# Reshaping a nanobody interface with a *Lentzea* glycosyl hydrolase domain

The surface covered by the nanobody lay on domain 2 of a family 20 glycosyl hydrolase from *Lentzea*. It comprised an acidic helical segment, a helical stretch bearing arginines, a proline-containing loop and a neighbouring nonpolar patch. Every structure and every effect on binding described here was computed rather than measured.

Target sequence: MAVRRHDKEPRRRTGQFLLCKGMDIRTIGNAGEAAKLLRRHVHEETGIVLGNSPDGVVMVTHEPAMRGLGEDGYALLVSPNAIMLRAATPAGLLHGVEQLRRLLSPGGRVPAVDLTHLTAPAVAPAWM

Starting nanobody: QVQLVESGGGLVQAGGSLRLSCAASGFPISDSDNRWYRQAPGKEREWVAAITRGEGSTYYADSVKGRFTISRDNAKNTVYLQMNSLKPEDTAVYYCNVKLYLNLLDTDRYWGQGTQVTVSA

Predicted complex (target, then binder):
């Protein structure tokens, strides 16, 4: 039985996040490869080099409890105060990093958004 | 069909000036973020300057700030990079890049083929 795939309707929120020199990425869980890719994308798009800190306002979180997002799913919340990218898997985090690259403008601006990307499970049991 | 054609590169002595052009077709240049990058032999491509869509706010890498000016002529659908006080370390292939906004979540990125700038001592 196929499970229907759908995305939560993305919402533009009020404001934007501004990436600045001296800001850091905070990682939680198995998020190191996603953080490395994010740092590369930000540098390529803006010239800004993000550091690493447990207090960083750009947060990349491997959160296995979010398995309802599916293997490649992620949740991306951008507010004026923080960027929060969460996924159940490292692969989902990488997809979220690519989405964040699409939103990133010169000068480090990212529009405030609240979006969830869901993916179908690889195989669904028949009882479902 | 989106196309970007860079021109204006060449050989110049240190202290000299060049103006690079990036002529766009297939979309209005004002609807895109425009960037110049450069890549010297054996180095990674680096961001140099950018101009935002719409109002055209400008941004520069520290290494070129005060010497280079990015601008856009919407009537000619062209982005420029005016390069003054050129130094040998500015020697590179310069690439025009466009990020075209399709909607809130989707952008497309396009690259030109590059134009060589060589600054001799």
């Amino acid at each position: 039985m196929a499970v229907r795939r759908h995305d939560k309707e993305p919402r533009r929120r009020t404001g934007q996040f501004l990436l600045c020199k001296g800001m850091d990425i905070r990682t939680i869980g198995n998020a190191g490869e996603a953080a490395k890719l994010l740092r590369r994308h930000v540098h390529e798009e803006t010239g800004i080099v993000l550091g690493n800190s447990p207090d960083g306002v750009v947060m990349v979180t491997h959160e296995p409890a979010m398995r309802g997002l599916g293997e490649d799913g992620y949740a991306l919340l951008v507010s004026p105060n923080a960027i929060m990218l969460r996924a159940a898997t490292p692969a989902g985090l990488l997809h979220g990093v690519e989405q964040l690259r699409r939103l990133l403008s010169p000068g480090g601006r990212v529009p405030a958004v609240d979006l969830t990307h869901l993916t179908a499970p690889a195989v669904a049991p028949a009882w479902m | 069909q989106v196309q970007l054609v860079e021109s204006g590169g060449g050989l110049v002595q240190a202290g000299g000036s060049l103006r690079l052009s990036c002529a766009a077709s297939g979309f209005p240049i004002s609807d895109s973020d425009n960037r110049w990058y450069r890549q010297a032999p054996g180095k990674e491509r680096e961001w140099v300057a950018a101009i935002t869509r719409g109002e055209g706010s400008t941004y520069y890498a520290d290494s070129v700030k005060g010497r280079f000016t990015i601008s856009r002529d919407n009537a000619k659908n062209t982005v420029y990079l005016q390069m003054n006080s050129l130094k040998p370390e500015d020697t590179a292939v310069y690439y025009c890049n466009v990020k075209l906004y399709l909607n809130l979540l989707d952008t497309d990125r396009y690259w030109g083929q590059g134009t060589q700038v060589t600054v001799s001592a």

Residues were numbered sequentially along each chain, not by an antibody convention. Each candidate carried one or more swaps made in the template, meaning the best design at that point, initially the starting nanobody.

## Candidate 1: K99H/L104Y

Both swaps lay in CDR3. Binder Lys99 formed a salt bridge with target Glu45 and hydrogen-bonded to the target backbone at Arg101 and Leu104, while the binder's own Leu104 rested against target Arg12 and Val113. Our model estimated that K99H/L104Y diminished binding. No reliable bound structure emerged. Histidine, shorter and mostly neutral, would probably replace lysine poorly, although the tyrosine may also have contributed.

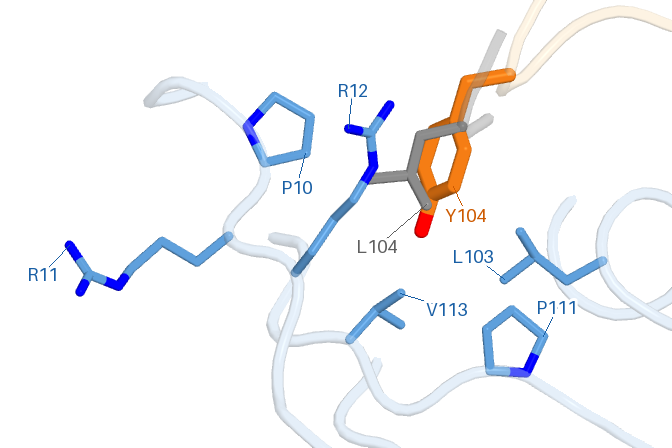
L104Y near target Pro10, Arg12 and Val113, with the old side chain in gray, the new one in orange and target residues in blue. Throughout, dashed lines are the polar contacts of just the one model drawn; a bond that most other predictions lack is treated as absent in the text.

## Candidate 2: Y59E

Tyr59, in CDR2, lay against Pro106 and Gly107 of the target loop. The Y59E mutant was expected to bind far less avidly than the template. Its position on the target was uncertain, but a carboxylate, which is costly to remove from water, seemed ill suited to covering a proline ring.

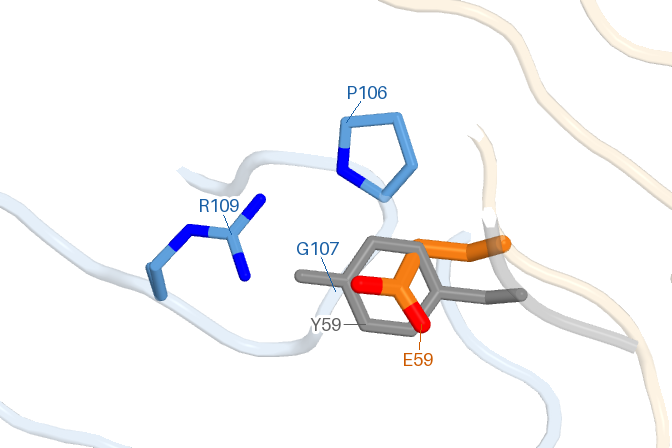
Y59E beside target Pro106, Gly107 and Arg109.

## Candidate 3: D33N/L105K

Asp33 of CDR1 touched target Pro106. Leu105 of CDR3 nestled among target Pro10, Gln99 and Leu115, with its backbone hydrogen-bonded to that glutamine. When D33N/L105K was introduced into the template, predicted binding declined sharply. The complex could not be modelled with confidence. Placing a charged lysine in a largely nonpolar patch was a plausible cause, though neither swap was tested alone.

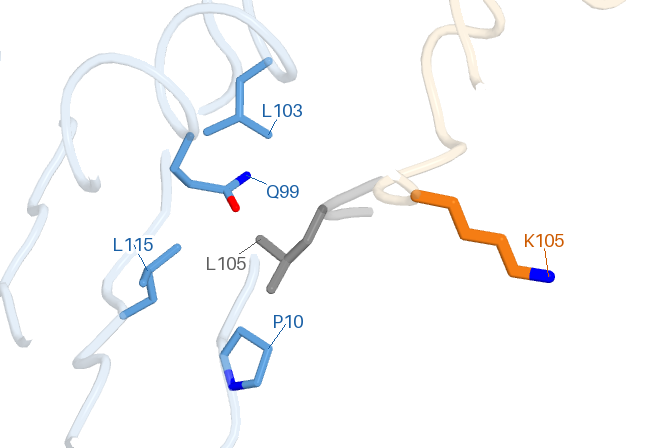
L105K overlaid on the template's pose, near target Pro10, Gln99 and Leu115.

## Candidate 4: Y101G/T107I

Within CDR3, Tyr101 only grazed the target from Arg102 to Ser105, and Thr107 hydrogen-bonded to the backbone of target Arg102. Introducing Y101G/T107I greatly decreased the computed affinity. No dependable placement was found. Isoleucine has no hydroxyl to offer the target backbone, and glycine may have loosened the binder's loop.

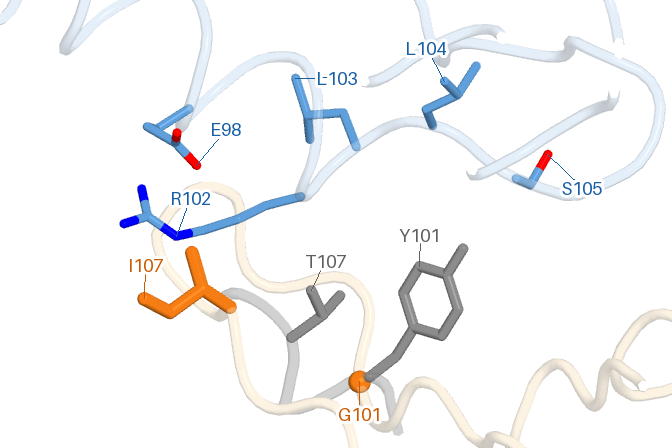
T107I and Y101G superimposed on the template's pose, alongside target Arg102 to Ser105.

## Candidate 5: R109D

Binder Arg109, in CDR3, formed a salt bridge with target Glu45 while lying against the like-charged target Arg101. In terms of predicted binding, R109D made the nanobody inferior to the template. Its contacts could not be established. Charge reversal presumably turned attraction to the glutamate into repulsion, outweighing any benefit near the target's arginine.

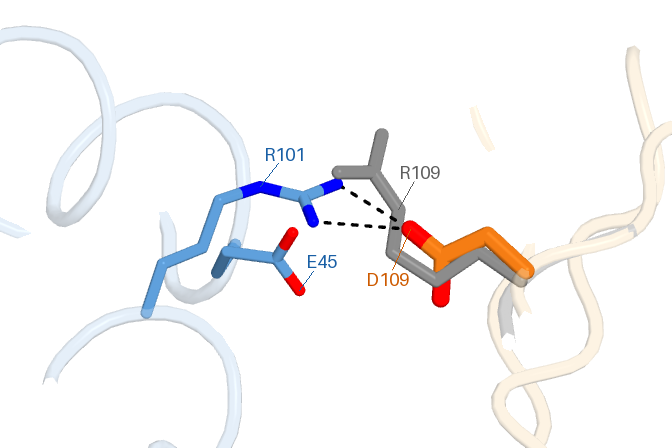
R109D with target Glu45 and Arg101.

## Candidate 6: L105I/T107Y

Binder Leu105 occupied the patch around target Pro10, Gln99 and Leu115, and binder Thr107 bonded to the main chain of target Arg102. Against the target, L105I/T107Y was predicted to make for a much worse binder. The model settled on no clear arrangement. Tyrosine may have been too bulky so close to the target backbone, but this pair did not separate its effect from that of isoleucine.

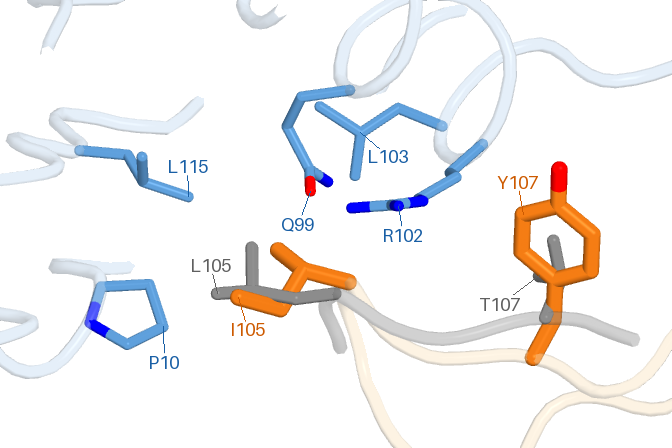
L105I and T107Y near target Pro10, Gln99, Arg102 and Leu115.

## Candidate 7: Y59T/L105A

Binder Tyr59 covered target Pro106 and Gly107, while binder Leu105 met target Pro10, Gln99 and Leu115. Our model estimated that Y59T/L105A severely diminished binding. It yielded no trustworthy complex. Shortening both side chains probably removed nonpolar contact from separate parts of the interface at once.

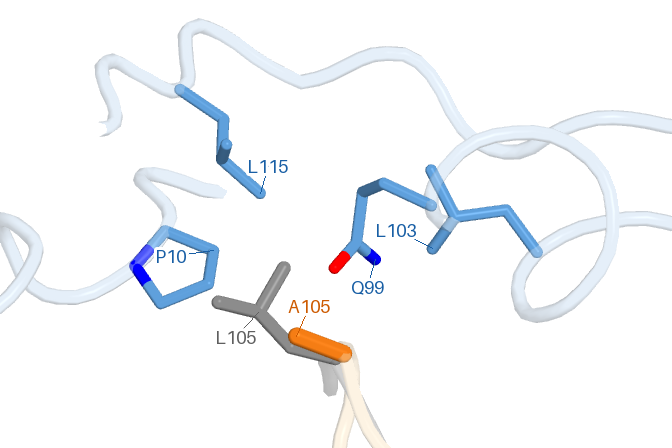
L105A facing target Pro10, Gln99, Leu103 and Leu115.

## Candidate 8: R35I/Y59L

Arg35 of CDR1 held target Glu45 through a salt bridge and a hydrogen bond to its backbone, and also touched target Pro106. Binder Tyr59 lay on that proline and the adjacent glycine. The R35I/Y59L mutant was expected to bind about as well as the template, which was retained.

Binder Ile35 kept only the proline contact, whereas Leu59 preserved the tyrosine's packing. Elsewhere, framework Trp47 gained a hydrogen bond to the backbone of target Glu45, binder Lys99 came against target Arg102, and binder Thr52 left the proline. Leucine appeared an adequate nonpolar substitute, and the added contacts may have offset the lost salt bridge.

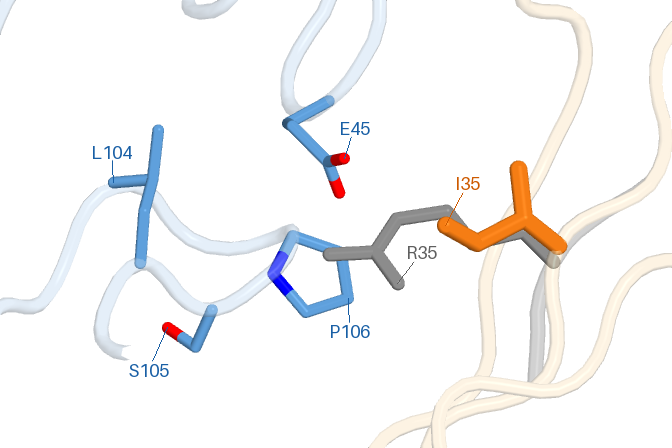
R35I near target Glu45 and Pro106.

## Candidate 9: T52H

Thr52 of CDR2 touched target Pro106. When T52H was introduced, modelled binding improved, and this candidate became the template.

Binder His52 contacted both Pro106 and Arg109 of the target. In addition, binder Glu55 formed a salt bridge with that arginine, and binder Arg53 and Tyr101 hydrogen-bonded to target Ser105. The larger imidazole ring probably reached further across the surface and helped seat the surrounding polar groups.

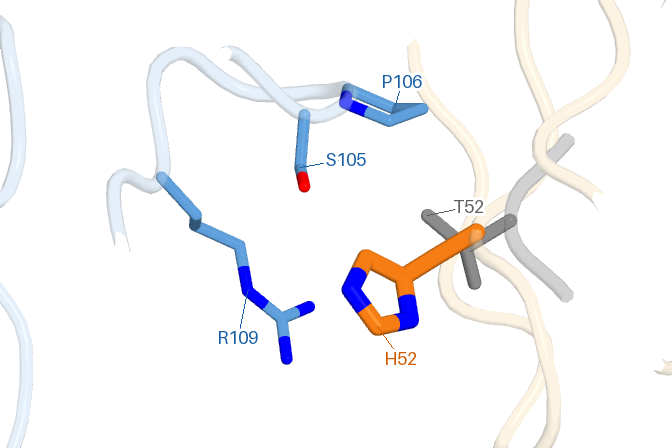
T52H beside target Ser105, Pro106 and Arg109.

## Candidate 10: L104E/L105I

In the new template, binder Leu104 leaned on target Pro10 and Arg12, and binder Leu105 still met target Pro10, Gln99 and Leu115. Introducing L104E/L105I increased the predicted affinity, and both swaps were carried forward.

Binder Glu104 lay against target Arg12, while binder Ile105 retained contact with target Pro10 and the backbone hydrogen bond to target Gln99. An acid beside an arginine may have been favorable, but no salt bridge appeared at this stage, and the contacts did not clearly explain the gain. The tolerance of isoleucine here cast suspicion on T107Y in candidate 6.

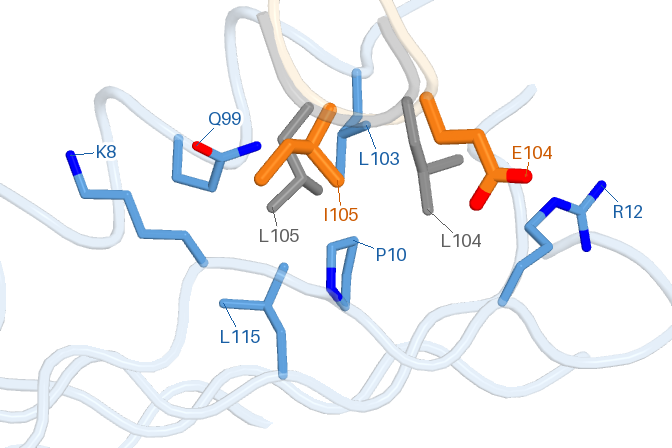
L105I and L104E near target Pro10, Arg12, Gln99 and Leu115.

## Candidate 11: E104G/R109P

Binder Glu104 touched target Arg12, and binder Arg109 paired with target Glu45 close to target Arg101. In terms of computed binding, E104G/R109P made the nanobody far inferior to the template. No credible binding mode was obtained. Besides removing charged side chains, the flexible glycine and restrictive proline could have altered the shape of CDR3.

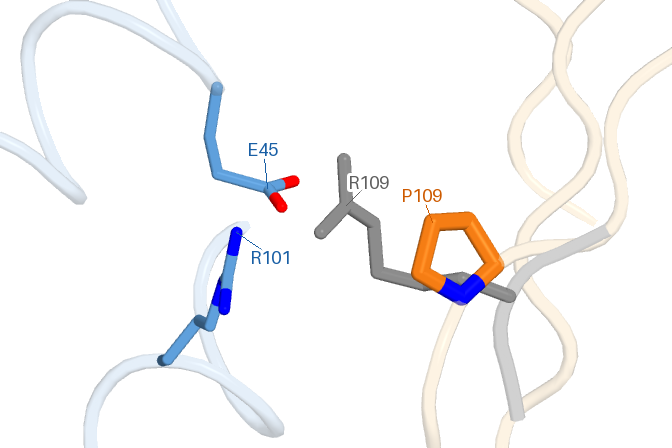
R109P placed on the template's pose, with target Glu45 and Arg101.

## Candidate 12: R35G/Y59V

Binder Arg35 engaged target Glu45 and Pro106, and binder Tyr59 covered target Pro106 and Gly107. R35G/Y59V was predicted to make for a much poorer binder. Its orientation remained unresolved. Because isoleucine and leucine had been tolerated at these positions in an earlier template, the smaller pair probably left too little bulk around the proline.

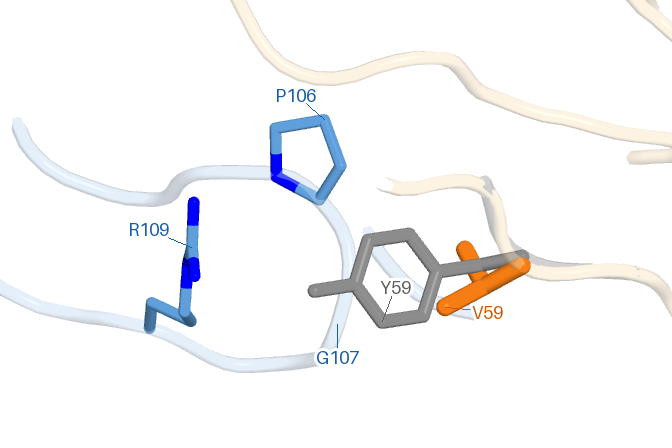
Y59V overlaid on the template's pose, beside target Pro106, Gly107 and Arg109.

## Candidate 13: E55D/N103S

Glu55 of CDR2 formed a salt bridge with target Arg109, whereas Asn103 of CDR3 had no persistent partner on the target. Our model estimated that E55D/N103S boosted binding, and the pair entered the template.

Binder Asp55 kept the salt bridge, Ser103 likewise made no lasting contact, and binder Asp33 lost a hydrogen bond to target Ser105. These contacts did not account for the improvement. The shorter acid might have been easier to immobilize, or serine might have suited the loop better.

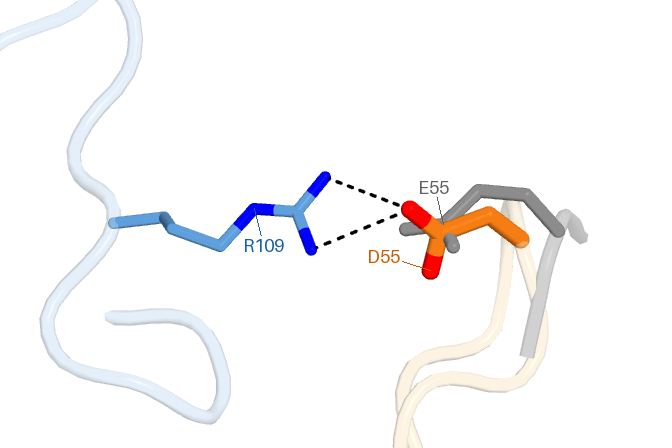
E55D opposite target Arg109.

## Candidate 14: H52Q

Binder His52 lay against target Pro106 and Arg109. The H52Q mutant was expected to bind less avidly than the template.

Glutamine touched only the proline. Binder Asp55 also lost its salt bridge to target Arg109, binder Tyr101 its hydrogen bond to target Ser105, and binder Ile105 a contact it had in the template with target Leu115. This partly reversed the gains of candidate 9, suggesting that a rigid ring organized the interface better than a flexible amide.

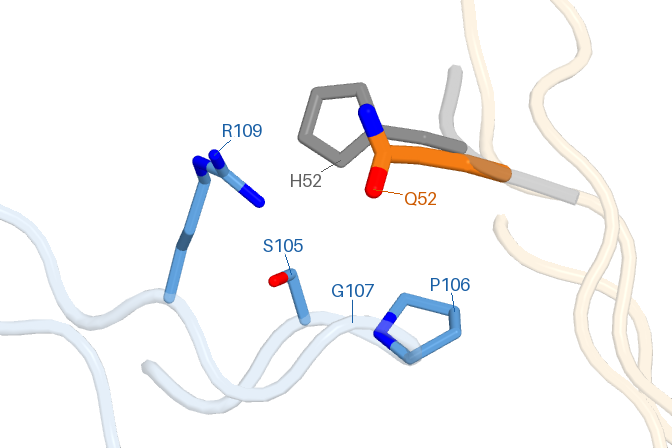
H52Q near target Ser105, Pro106 and Arg109.

## Candidate 15: H52V/T107Y

Binder His52 spanned target Pro106 and Arg109, while binder Thr107 touched target Arg102 and bonded to its backbone. When H52V/T107Y was introduced, predicted binding fell steeply. The nanobody could not be placed reliably. Loss of the histidine ring and crowding by tyrosine were both consistent with earlier candidates.

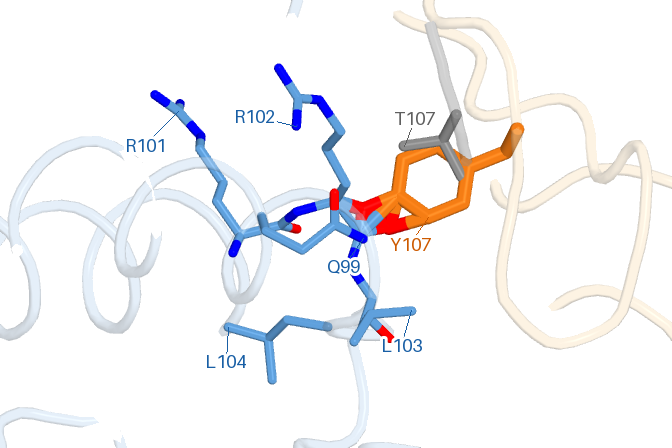
T107Y alongside target Gln99, Arg101 and Arg102.

## Candidate 16: Y59R/E104D

By this stage, binder Tyr59 hydrogen-bonded to target Arg109 as well as covering target Pro106 and Gly107, and binder Glu104 formed a salt bridge with target Arg12. Introducing Y59R/E104D greatly decreased the modelled affinity. No convincing complex resulted. The new arginine may have been repelled by target Arg109, and aspartate may have fallen short of target Arg12.

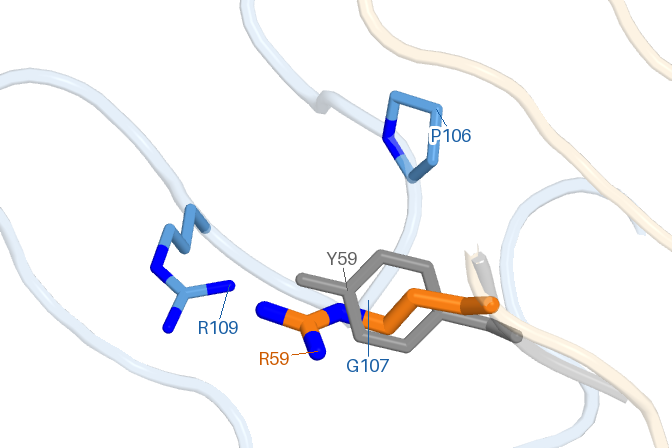
Y59R beside target Pro106, Gly107 and Arg109.

## Candidate 17: A50W/Y101I

Ala50 of CDR2 sat against target Pro106, and binder Tyr101 hydrogen-bonded to target Ser105. In terms of expected binding, A50W/Y101I left the nanobody far behind the template. The bound geometry was uncertain. Tryptophan probably overfilled a space suited to a methyl group, and isoleucine could not supply the tyrosine's hydroxyl; either could have been responsible.

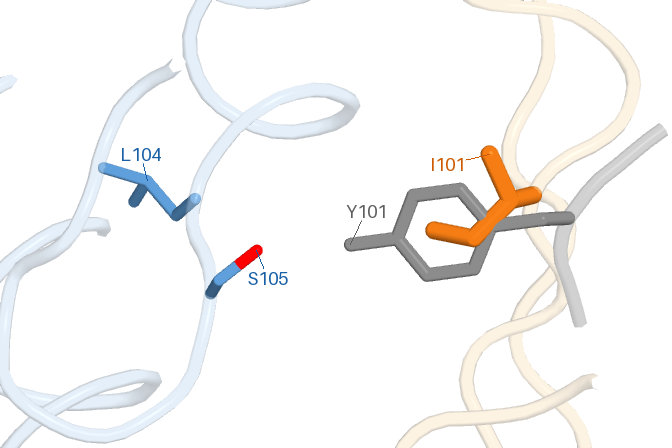
Y101I superimposed on the template's pose, near target Leu104 and Ser105.

## Candidate 18: N34K/T107S

Asn34 of CDR1 made no consistent contact with the target, while binder Thr107 rested on target Arg102 and hydrogen-bonded to its backbone. N34K/T107S was predicted to make for a better binder, and both swaps were kept.

Binder Ser107 preserved the hydrogen bond without the packing, and binder Lys34 found no stable partner. Threonine's methyl group thus seemed dispensable, but the contacts did not reveal which swap produced the gain.

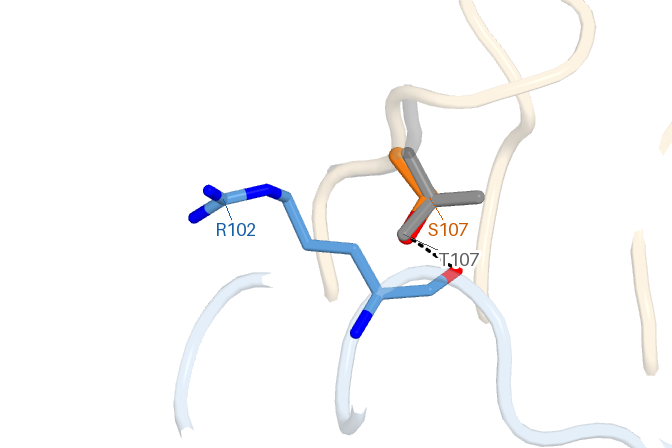
T107S next to target Arg102.

## The resulting design and the target's preferences

Candidate 18 was the best design overall and was predicted to bind far better than the starting nanobody. It carried N34K/T52H/E55D/N103S/L104E/L105I/T107S.

Final nanobody: QVQLVESGGGLVQAGGSLRLSCAASGFPISDSDKRWYRQAPGKEREWVAAIHRGDGSTYYADSVKGRFTISRDNAKNTVYLQMNSLKPEDTAVYYCNVKLYLSEIDSDRYWGQGTQVTVSA

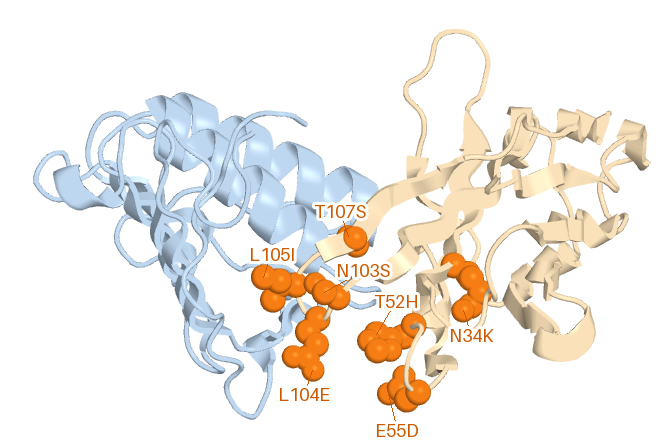
The final complex, with the target in pale blue, the binder in pale orange and side chains that differ from the start as orange spheres.

The predictions favored a close fit around target Pro106, supplied by binder Asp33, Arg35, Ala50, His52 and Tyr59. Histidine was preferred to threonine or glutamine at binder position 52, and position 59 appeared to need a sizeable, uncharged side chain. Polar contacts bordered this cluster, with binder Asp55 and Tyr59 engaging target Arg109, and binder Arg53 and Tyr101 engaging target Ser105.

Near target Glu45, the predictions favored positive charge, most clearly at binder Arg109 and probably at Lys99, whereas the charge of binder Arg35 was dispensable in one pairing. Framework Tyr37, Trp47 and Asp62, never varied, met the target at Glu44, Thr46 and Gly47, and Lys21, respectively.

In CDR3, the favored pattern was an aliphatic residue at position 105 against target Pro10, Leu103 and Leu115, and a small hydroxyl residue at 107 for the backbone of target Arg102, whose side chain paired with binder Asp106. Glutamate at binder position 104 accompanied a gain, although its contact with target Arg12 did not persist in the final model.

Single swaps argued against acids at binder positions 59 and 109. Less directly, paired swaps argued against bulky aromatics at 50 or 107, lysine or alanine at 105, arginine or small residues at 59, loss of binder Tyr101, and glycine or proline at the contact positions where they were tried.